Scientist: The target is outer dynein arm docking complex subunit 4: MSDPEGETLRSTFPSYMAEGERLYLCGEFSKAAQSFSNALYLQDGDKNCLVARSKCFLKMGDLERSLKDAEASLQSDPAFCKVIA

The starting antibody Fv is: VH: DVQLQESGPSLVKPSQTLSLTCSVTGDSITIIFYSWIRKFPGNRLEYMGYVFHDGETDYNPSLKSRISITRDTSKNQYYLDLNSVTTEDTATYYCANLNKPYWGQGTLVTVSA VL: DIVLTQSPATLSVTPGNSVSLSCRASQSIGKALHWYQQKSHESPRLLIKYASQRASGIPSRFRGRGRGTRFRLSINSVETEDFGMYFCQQIYRLPVTFGGGTKLEIK

A model of the two together, with the target as the first chain:
């Protein structure tokens, strides 16, 4: 059991999404992808997060990982995707 | 169960703009990458570029000064504009998505005076 | 750009025999390679994704293997409907590139 010196910031899905989006806008695509990966660890298969990470990989030229995330986003929740769009 | 269909002119004069439309029918929500690929006489395939479903684009560096790919989500269509064509742009043009993938039937465009 | 070199350019075969087609990448692409079949006046048909995974509806006589820079497509007991062009495509990095194709024709 870890006992950190206290939380400087809660590690939540929304906080990782927000940080990833901020990093993306700053052009820090590798760091943005990592933040979205942290979000996916908390909510596996989230379509919006997979699409966001797919875009990070595209900006990095990494087509293989981008396509894998895009394909995964189509399998995660079609009804959720329709509601959000 | 998505269908892609190219449409546009089959003949374009040199120096003009080649403009094509890809119409998407079926489960269009499965399309995330909207791309164009062409096949030259002699069977060489060339990836031209894509537009992502949010409107961001990437183009093959060999074409990026001449190419524009756009989309109209309300019509389930996306478009290719290729400026300043020459006879070397004669090819069969395919719309395709990269993430499944699906391909259209292709349309032959001849560039000739 | 990643160059894909397909060989042979033309492969003549009697139906019932087996063939193997080669695709070589100019740098390692892991398993990020697709194989397509294309017949005259048709769209490309996906056969194999990610070097070895048969696409939905593709007969088991089609098998892909390889990784890194060397890839092969095998067709066991070629059928008459298999004649046509075969292309490899890399999806490792942008821009997407294709091999020059192998024409499979009746002997």
């Amino acid at each position: 059991m870890s006992d950190p010196e206290g939380e400087t910031l809660r590690s939540t899905f929304p906080s990782y999404m927000a940080e990833g989006e901020r990093l993306y806008l700053c052009g820090e695509f590798s760091k943005a992808a990592q933040s979205f990966s942290n979000a996916l660890y908390l909510q596996d298969g989230d379509k919006n997060c997979l699409v966001a990470r797919s875009k990070c990989f595209l900006k990095m030229g990494d087509l293989e990982r981008s396509l894998k995330d895009a394909e995964a986003s189509l399998q995660s929740d079609p009804a959720f995707c329709k509601v959000i769009a | 169960d998505v269908q892609l269909q190219e449409s546009g002119p089959s003949l374009v004069k040199p120096s003009q703009t080649l403009s094509l439309t890809c119409s998407v029918t079926g489960d269009s929500i499965t399309i995330i990458f909207y791309s164009w690929i062409r096949k030259f006489p002699g069977n060489r395939l060339e990836y031209m570029g894509y537009v992502f479903h949010d409107g961001e684009t990437d183009y093959n560096p060999s074409l990026k000064s001449r190419i524009s790919i756009t989309r109209d989500t309300s019509k389930n269509q996306y478009y290719l504009d290729l400026n300043s064509v020459t006879t070397e742009d004669t090819a069969t043009y395919y719309c395709a998505n990269l993430n499944k993938p699906y391909w259209g039937q292709g349309t032959l465009v001849t560039v000739s005076a | 750009d990643i160059v894909l070199t397909q060989s042979p350019a033309t492969l003549s075969v009697t139906p019932g025999n087996s063939v193997s087609l080669s695709c070589r990448a100019s740098q390692s692409i892991g398993k990020a390679l697709h194989w397509y079949q294309q017949k005259s006046h048709e769209s490309p048909r996906l056969l194999i994704k990610y070097a070895s995974q048969r696409a939905s509806g593709i007969p088991s006589r089609f098998r892909g293997r390889g990784r890194g820079t060397r890839f092969r497509l095998s067709i066991n007991s070629v059928e008459t409907e298999d004649f046509g062009m075969y292309f490899c495509q890399q999806i490792y990095r942008l821009p997407v590139t294709f091999g020059g194709g192998t024409k499979l024709e009746i002997k």

Colleague: All structures and binding outcomes here are computed predictions, not measurements.

Scientist: Numbering sequentially along each chain, the first trial swaps VH phenylalanine 52 to tryptophan and VL tyrosine 92 to proline. Phe52 rests against target Val51, Lys55 and Leu58; Tyr92 makes backbone hydrogen bonds with target Leu63 and Glu64. What's the verdict?

Colleague: Unfavorable: far weaker predicted binding, with no reliable pose. Tryptophan may crowd its site, and proline lacks a backbone NH, so either could be responsible.

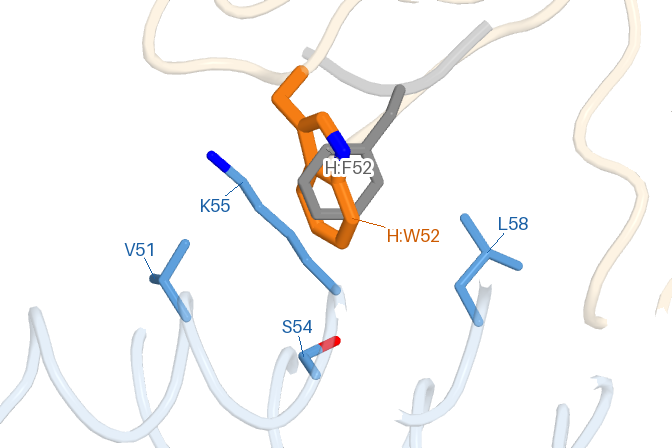
VH phenylalanine 52 to tryptophan near target Val51, Lys55 and Leu58, with the old side chain gray, the new orange and target residues blue. Throughout, dashed lines are the polar contacts of just the one model drawn; the discussion ignores those that don't recur across predictions.

Scientist: Rate VL isoleucine 91 to asparagine. Ile91 contacts target Leu63, Glu64 and Leu67, and hydrogen-bonds to Glu64 through its backbone.

Colleague: Strongly negative for predicted affinity. No dependable pose emerges, probably because a polar amide suits those leucines poorly.

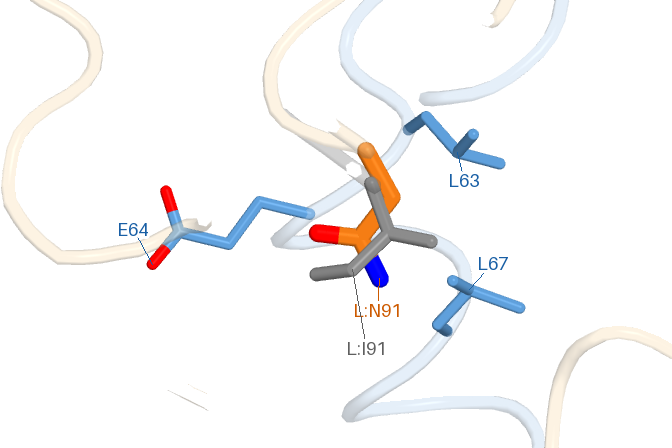
VL isoleucine 91 to asparagine near target Leu63, Glu64 and Leu67.

Scientist: I only have budget for improvements. Does VH leucine 98 to isoleucine with VL leucine 94 to serine qualify? Leu98 grazes target Leu67; Leu94 touches target Leu63 and shares a backbone hydrogen bond with Gly61.

Colleague: It doesn't; predicted binding goes down. Ile98 settles against Leu67, while Ser94 keeps the hydrogen bond but loses Leu63. That lost nonpolar contact may matter, though neither swap is isolated.

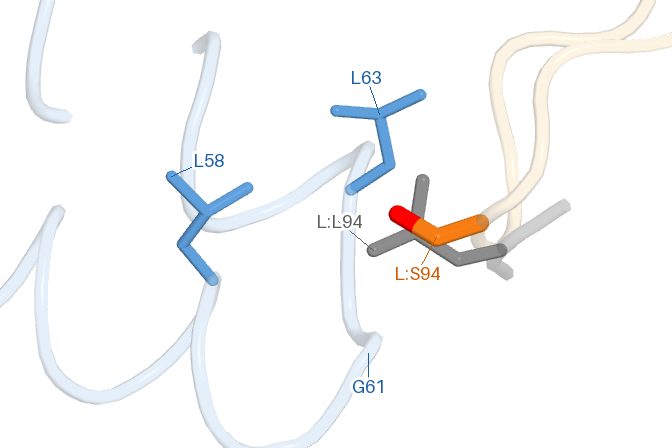
VL leucine 94 to serine near target Leu58, Gly61 and Leu63.

Scientist: Does VH phenylalanine 33 to glutamine with VL tyrosine 92 to aspartate strengthen the hold? Phe33 lies against target Leu58 and Leu67; Tyr92 has those backbone bonds.

Colleague: No, predicted binding gets much weaker, leaving no trustworthy pose. Losing a ring between leucines could hurt, as could placing an acid near target Glu64.

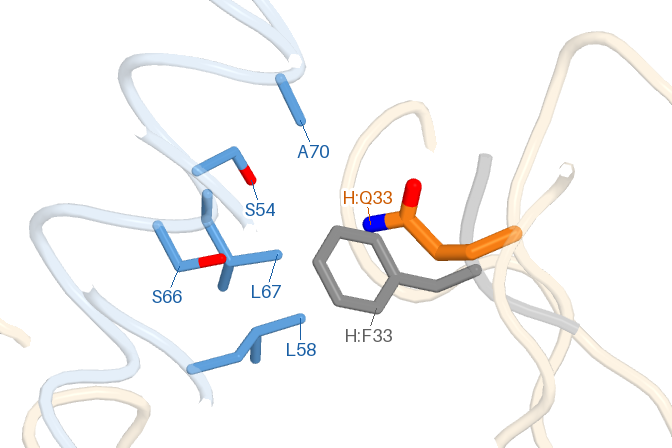
VH phenylalanine 33 to glutamine, laid onto the parent's pose, near target Leu58 and Leu67.

Scientist: What's the verdict on VH tyrosine 50 to aspartate plus VH lysine 100 to glutamate? Tyr50 contacts target Leu58; Lys100 forms a salt bridge with target Glu71.

Colleague: Very unfavorable: much weaker modelled binding and no settled pose. One acid would face a leucine and the other a like charge, so both are suspects.

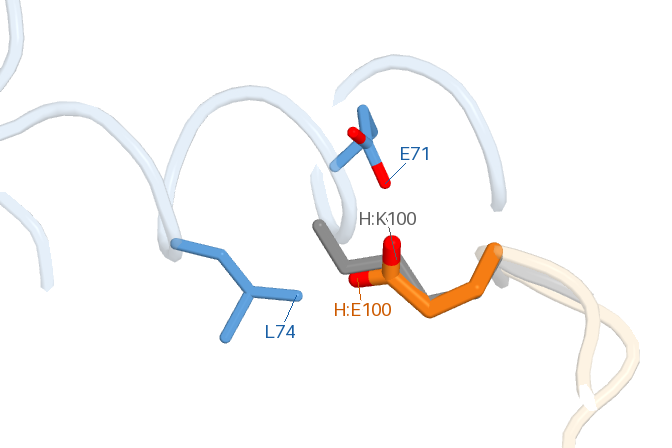
VH lysine 100 to glutamate, laid onto the parent's pose, near target Glu71 and Leu74.

Scientist: Rate VL tyrosine 92 to glutamine alone, at the position bonded to target Leu63 and Glu64.

Colleague: Null, most likely, for predicted affinity. Only the Leu63 backbone bond remains, and VL Lys49 replaces VH Lys100 as target Glu71's partner. The ring appears dispensable, so the parent stays.

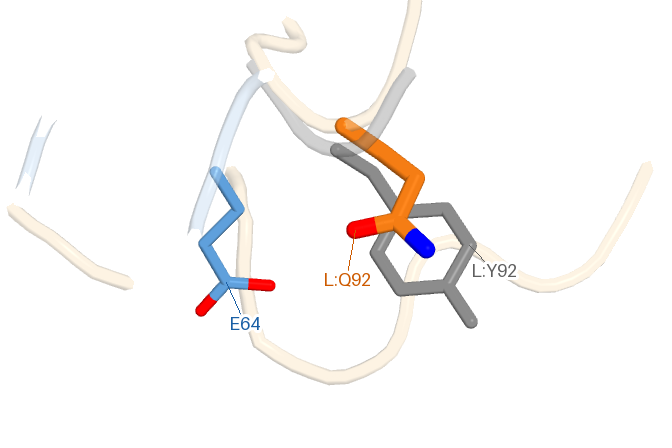
VL tyrosine 92 to glutamine near target Glu64.

Scientist: Does VH phenylalanine 52 to leucine make my budget? That ring touches target Val51, Lys55 and Leu58.

Colleague: It qualifies; predicted binding goes up, making this the parent. Leu52 keeps only Leu58, while VH Ile31 reaches target Val51 and VH Ile32 leaves target Ala70 and Leu74. A smaller nonpolar side chain may let the loops seat better.

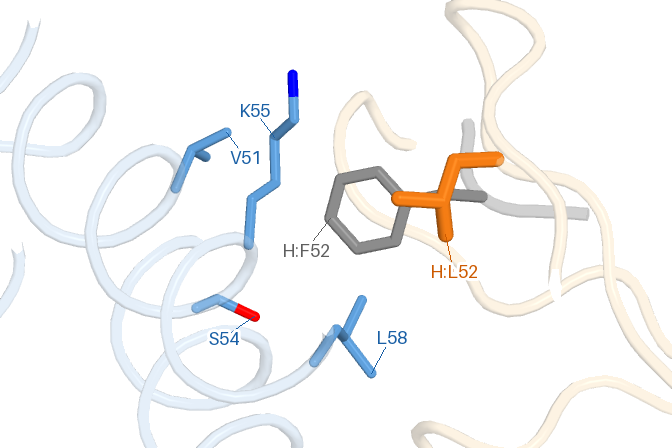
VH phenylalanine 52 to leucine near target Val51, Lys55 and Leu58.

Scientist: Does VL tyrosine 50 to glutamate tighten the grip? Tyr50 leans on target Lys68.

Colleague: No, predicted binding stays roughly where it was. Glu50 forms a salt bridge with Lys68, perhaps just compensating for the lost ring contact.

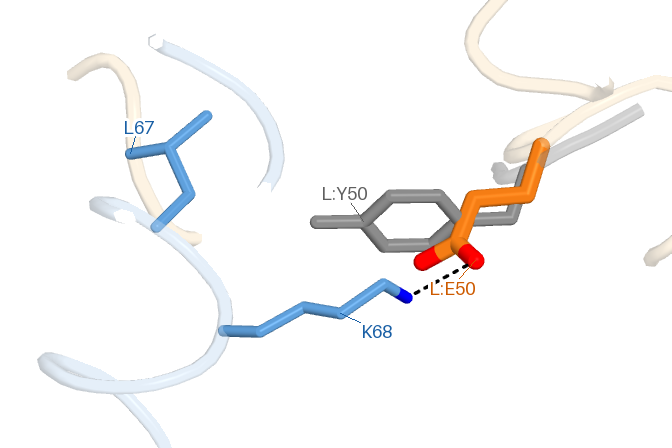
VL tyrosine 50 to glutamate near target Leu67 and Lys68.

Scientist: And the verdict on VH lysine 100 to asparagine? In this parent, Lys100 has no lasting target contact.

Colleague: Unfavorable: weaker predicted binding. Asn100 has none either, so contacts don't explain it. Positive charge near target Glu71 may help even without a stable bridge.

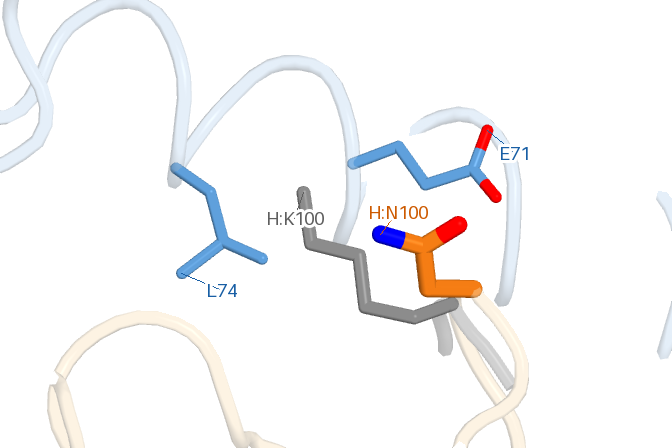
VH lysine 100 to asparagine near target Glu71 and Leu74.

Scientist: Rate VH isoleucine 31 to leucine with VH glutamate 56 to glutamine. Ile31 touches target Val51 and Ala70; Glu56 hydrogen-bonds to target Tyr24 and pairs with Lys55 and Lys59.

Colleague: Negative, the prediction says. The pose changes: Leu31 loses steady contact, and Gln56 bonds to target Ser37. Altered shape or lost charge could each loosen the original arrangement.

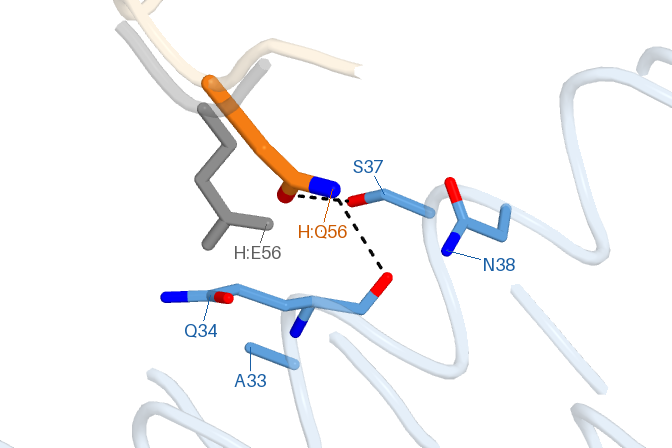
VH glutamate 56 to glutamine near target Gln34, Ser37 and Asn38, with the parent laid onto the new pose.

Scientist: Is VH isoleucine 32 to phenylalanine with VL tyrosine 92 to serine worth my budget? Ile32 has no stable contact; Tyr92 rests on target Glu64 and makes both backbone bonds.

Colleague: It is; predicted binding rises, and this becomes the parent. Phe32 reaches target Leu74, while Ser92 keeps the bonds without resting on Glu64. The ring's reach may help, but the swaps share the credit.

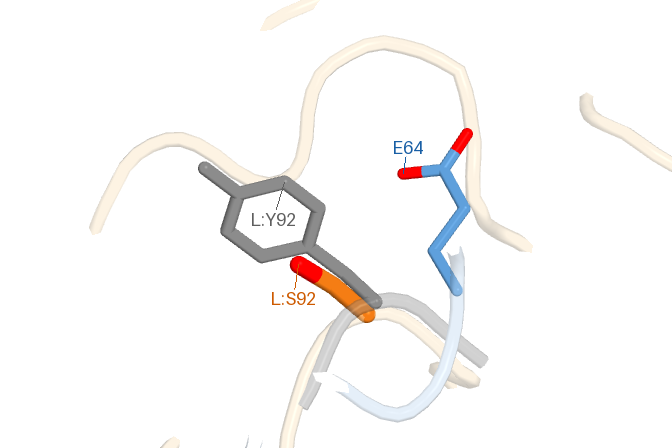
VL tyrosine 92 to serine near target Glu64.

Scientist: Does VH isoleucine 31 to glycine strengthen the hold? Ile31 still touches target Val51 and Ala70.

Colleague: No, predicted binding weakens. Both contacts vanish, as do VH Leu52's contact with target Lys55 and VH Glu56's bond to target Tyr24. Ile31 probably steadies the neighboring loop too.

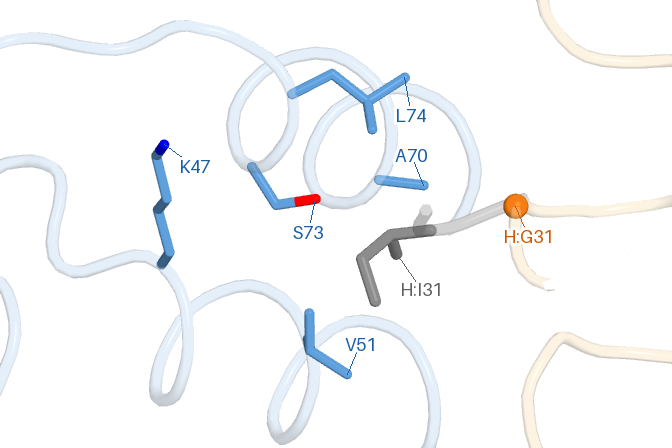
VH isoleucine 31 to glycine near target Val51, Ala70 and Leu74.

Scientist: What's the verdict on VH histidine 53 to tyrosine plus VH glutamate 56 to aspartate? His53 brushes target Val51; Glu56 engages target Tyr24 and Lys55.

Colleague: Indifferent: no real predicted change. Tyr53 contacts target Val51 and Ile84; the shorter Asp56 keeps Lys55 but loses Tyr24. Gains and losses may cancel.

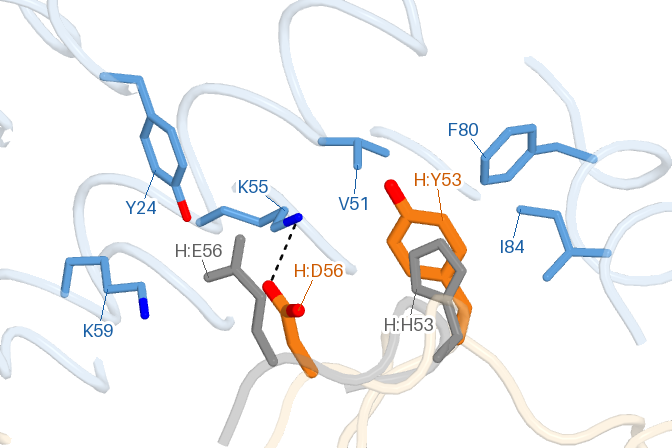
VH histidine 53 to tyrosine and glutamate 56 to aspartate near target Tyr24, Val51, Lys55 and Ile84.

Scientist: Rate VH asparagine 99 to aspartate. Asn99 skims target Leu67, Ala70 and Glu71.

Colleague: Negative, most likely, for modelled affinity. Asp99 only grazes target Leu67 and Leu74. Its charge probably sits badly among nonpolar residues and near Glu71.

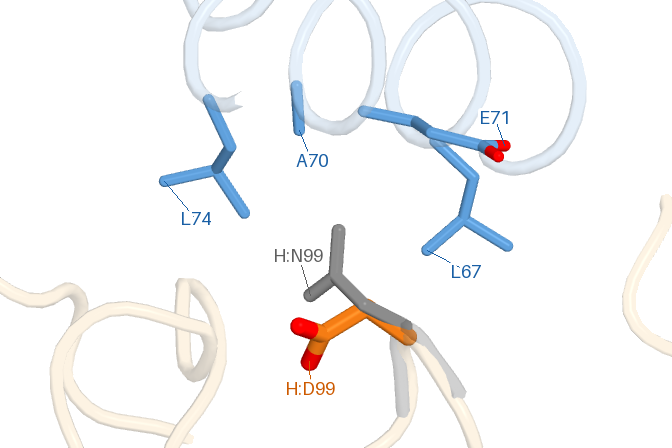
VH asparagine 99 to aspartate near target Leu67, Ala70, Glu71 and Leu74.

Scientist: Does VH isoleucine 31 to glycine with VH histidine 53 to tyrosine fit my budget? Ile31 contacts target Val51 and Ala70; His53 just reaches Val51.

Colleague: It doesn't; predicted binding falls. Tyr53 meets target Val51 and Lys55, but the losses seen with glycine alone recur. Tyrosine apparently cannot substitute for Ile31.

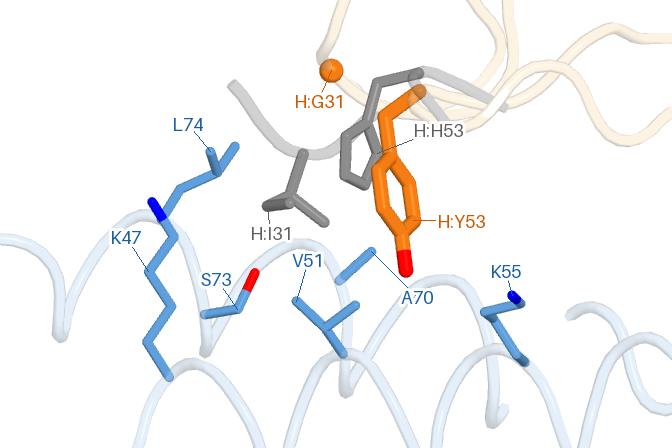
VH isoleucine 31 to glycine and histidine 53 to tyrosine near target Val51, Lys55 and Ala70.

Scientist: Does VH phenylalanine 32 to leucine firm up binding? Phe32 sits on target Leu74.

Colleague: No, predicted binding gets weaker. Leu32 still reaches Leu74, but VH Leu52 loses target Lys55. The broader ring may cover Leu74 better, which suggests it contributed to the earlier gain.

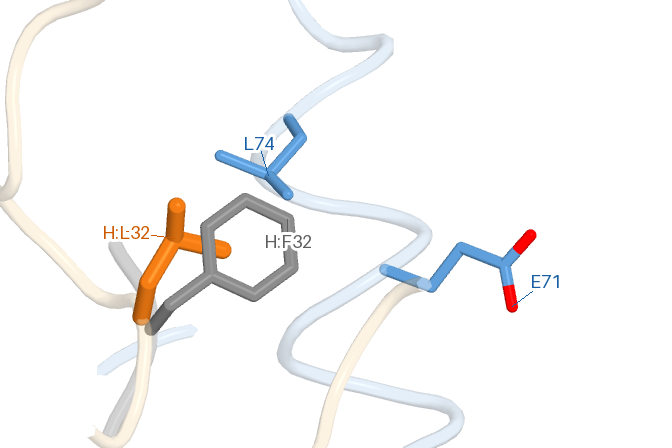
VH phenylalanine 32 to leucine near target Glu71 and Leu74.

Scientist: Your verdict on VH threonine 30 to tyrosine? Thr30 hardly reaches target Leu74.

Colleague: Indifferent: predicted binding is essentially unchanged. Tyr30 lies against Leu74, perhaps adding little because VH Phe32 already covers it.

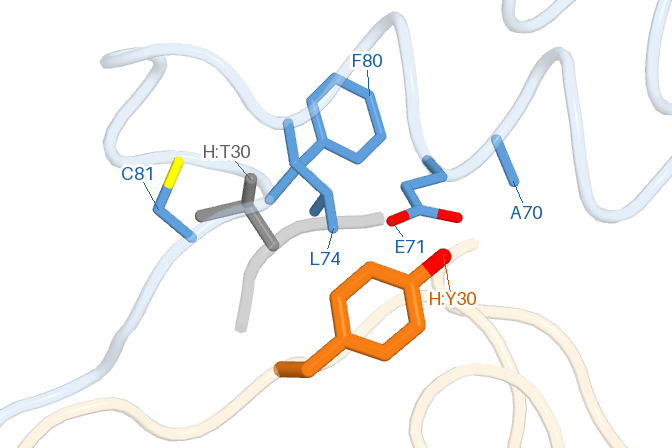
VH threonine 30 to tyrosine near target Leu74, Phe80 and Cys81, with the parent laid onto the new pose.

Scientist: Rate VH threonine 30 to methionine with VH asparagine 99 to leucine. Thr30 grazes target Leu74; Asn99 grazes target Leu67, Ala70 and Glu71.

Colleague: Null, by the prediction. Met30 contacts target Leu74 and Cys81, and Leu99 contacts Leu67, Ala70, Glu71 and Leu74. The contacts don't explain why this brings no gain.

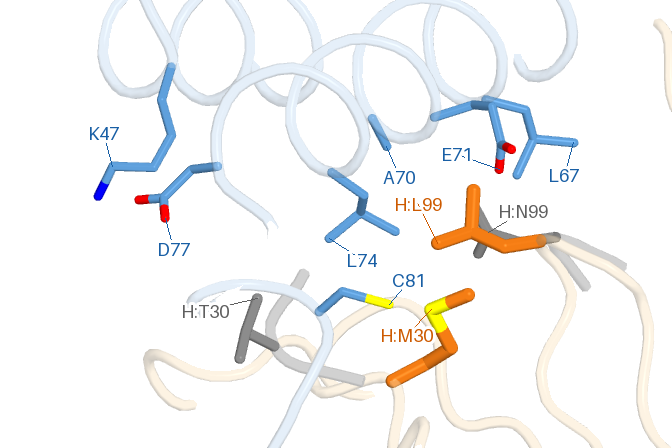
VH threonine 30 to methionine and asparagine 99 to leucine near target Leu67, Glu71, Leu74 and Cys81.

Scientist: Which design comes out best overall?

Colleague: The parent carrying VH Phe32, VH Leu52 and VL Ser92. It is predicted to bind better than the start, with moderate confidence in the interface: VH: DVQLQESGPSLVKPSQTLSLTCSVTGDSITIFFYSWIRKFPGNRLEYMGYVLHDGETDYNPSLKSRISITRDTSKNQYYLDLNSVTTEDTATYYCANLNKPYWGQGTLVTVSA VL: DIVLTQSPATLSVTPGNSVSLSCRASQSIGKALHWYQQKSHESPRLLIKYASQRASGIPSRFRGRGRGTRFRLSINSVETEDFGMYFCQQISRLPVTFGGGTKLEIK

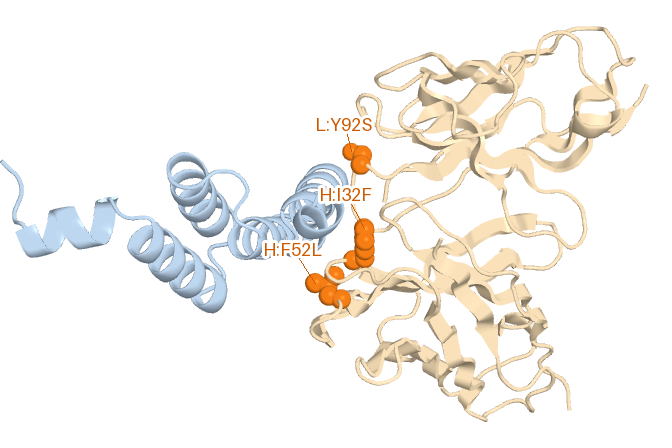
The final complex, target pale blue and binder pale orange, with side chains that differ from the start as orange spheres.

Scientist: So what does this target want?

Colleague: The predictions favor nonpolar cover for its helical face. VH Phe33, Tyr50 and Leu52, with VL Ile91 and Leu94, cover target Leu58, Leu63 and Leu67. VH Ile31 meets target Val51 and Ala70, and VH Phe32 meets Leu74. Size matters: leucine beats phenylalanine at VH 52, and the reverse holds at VH 32.

Around that patch, they favor acids at VH 54 and 56 facing target Lys55, and lysine at VH 100 facing target Glu71. VL 91 to 94 hydrogen-bond to the target's backbone from Met60 to Glu64, with serine sufficient at VL 92.

They argue against a polar residue at VL 91, glycine at VH 31 and acids near target Glu71, and less certainly against proline or aspartate at VL 92. Extra contacts at VH 30 or a salt bridge at VL 50 bring no predicted benefit.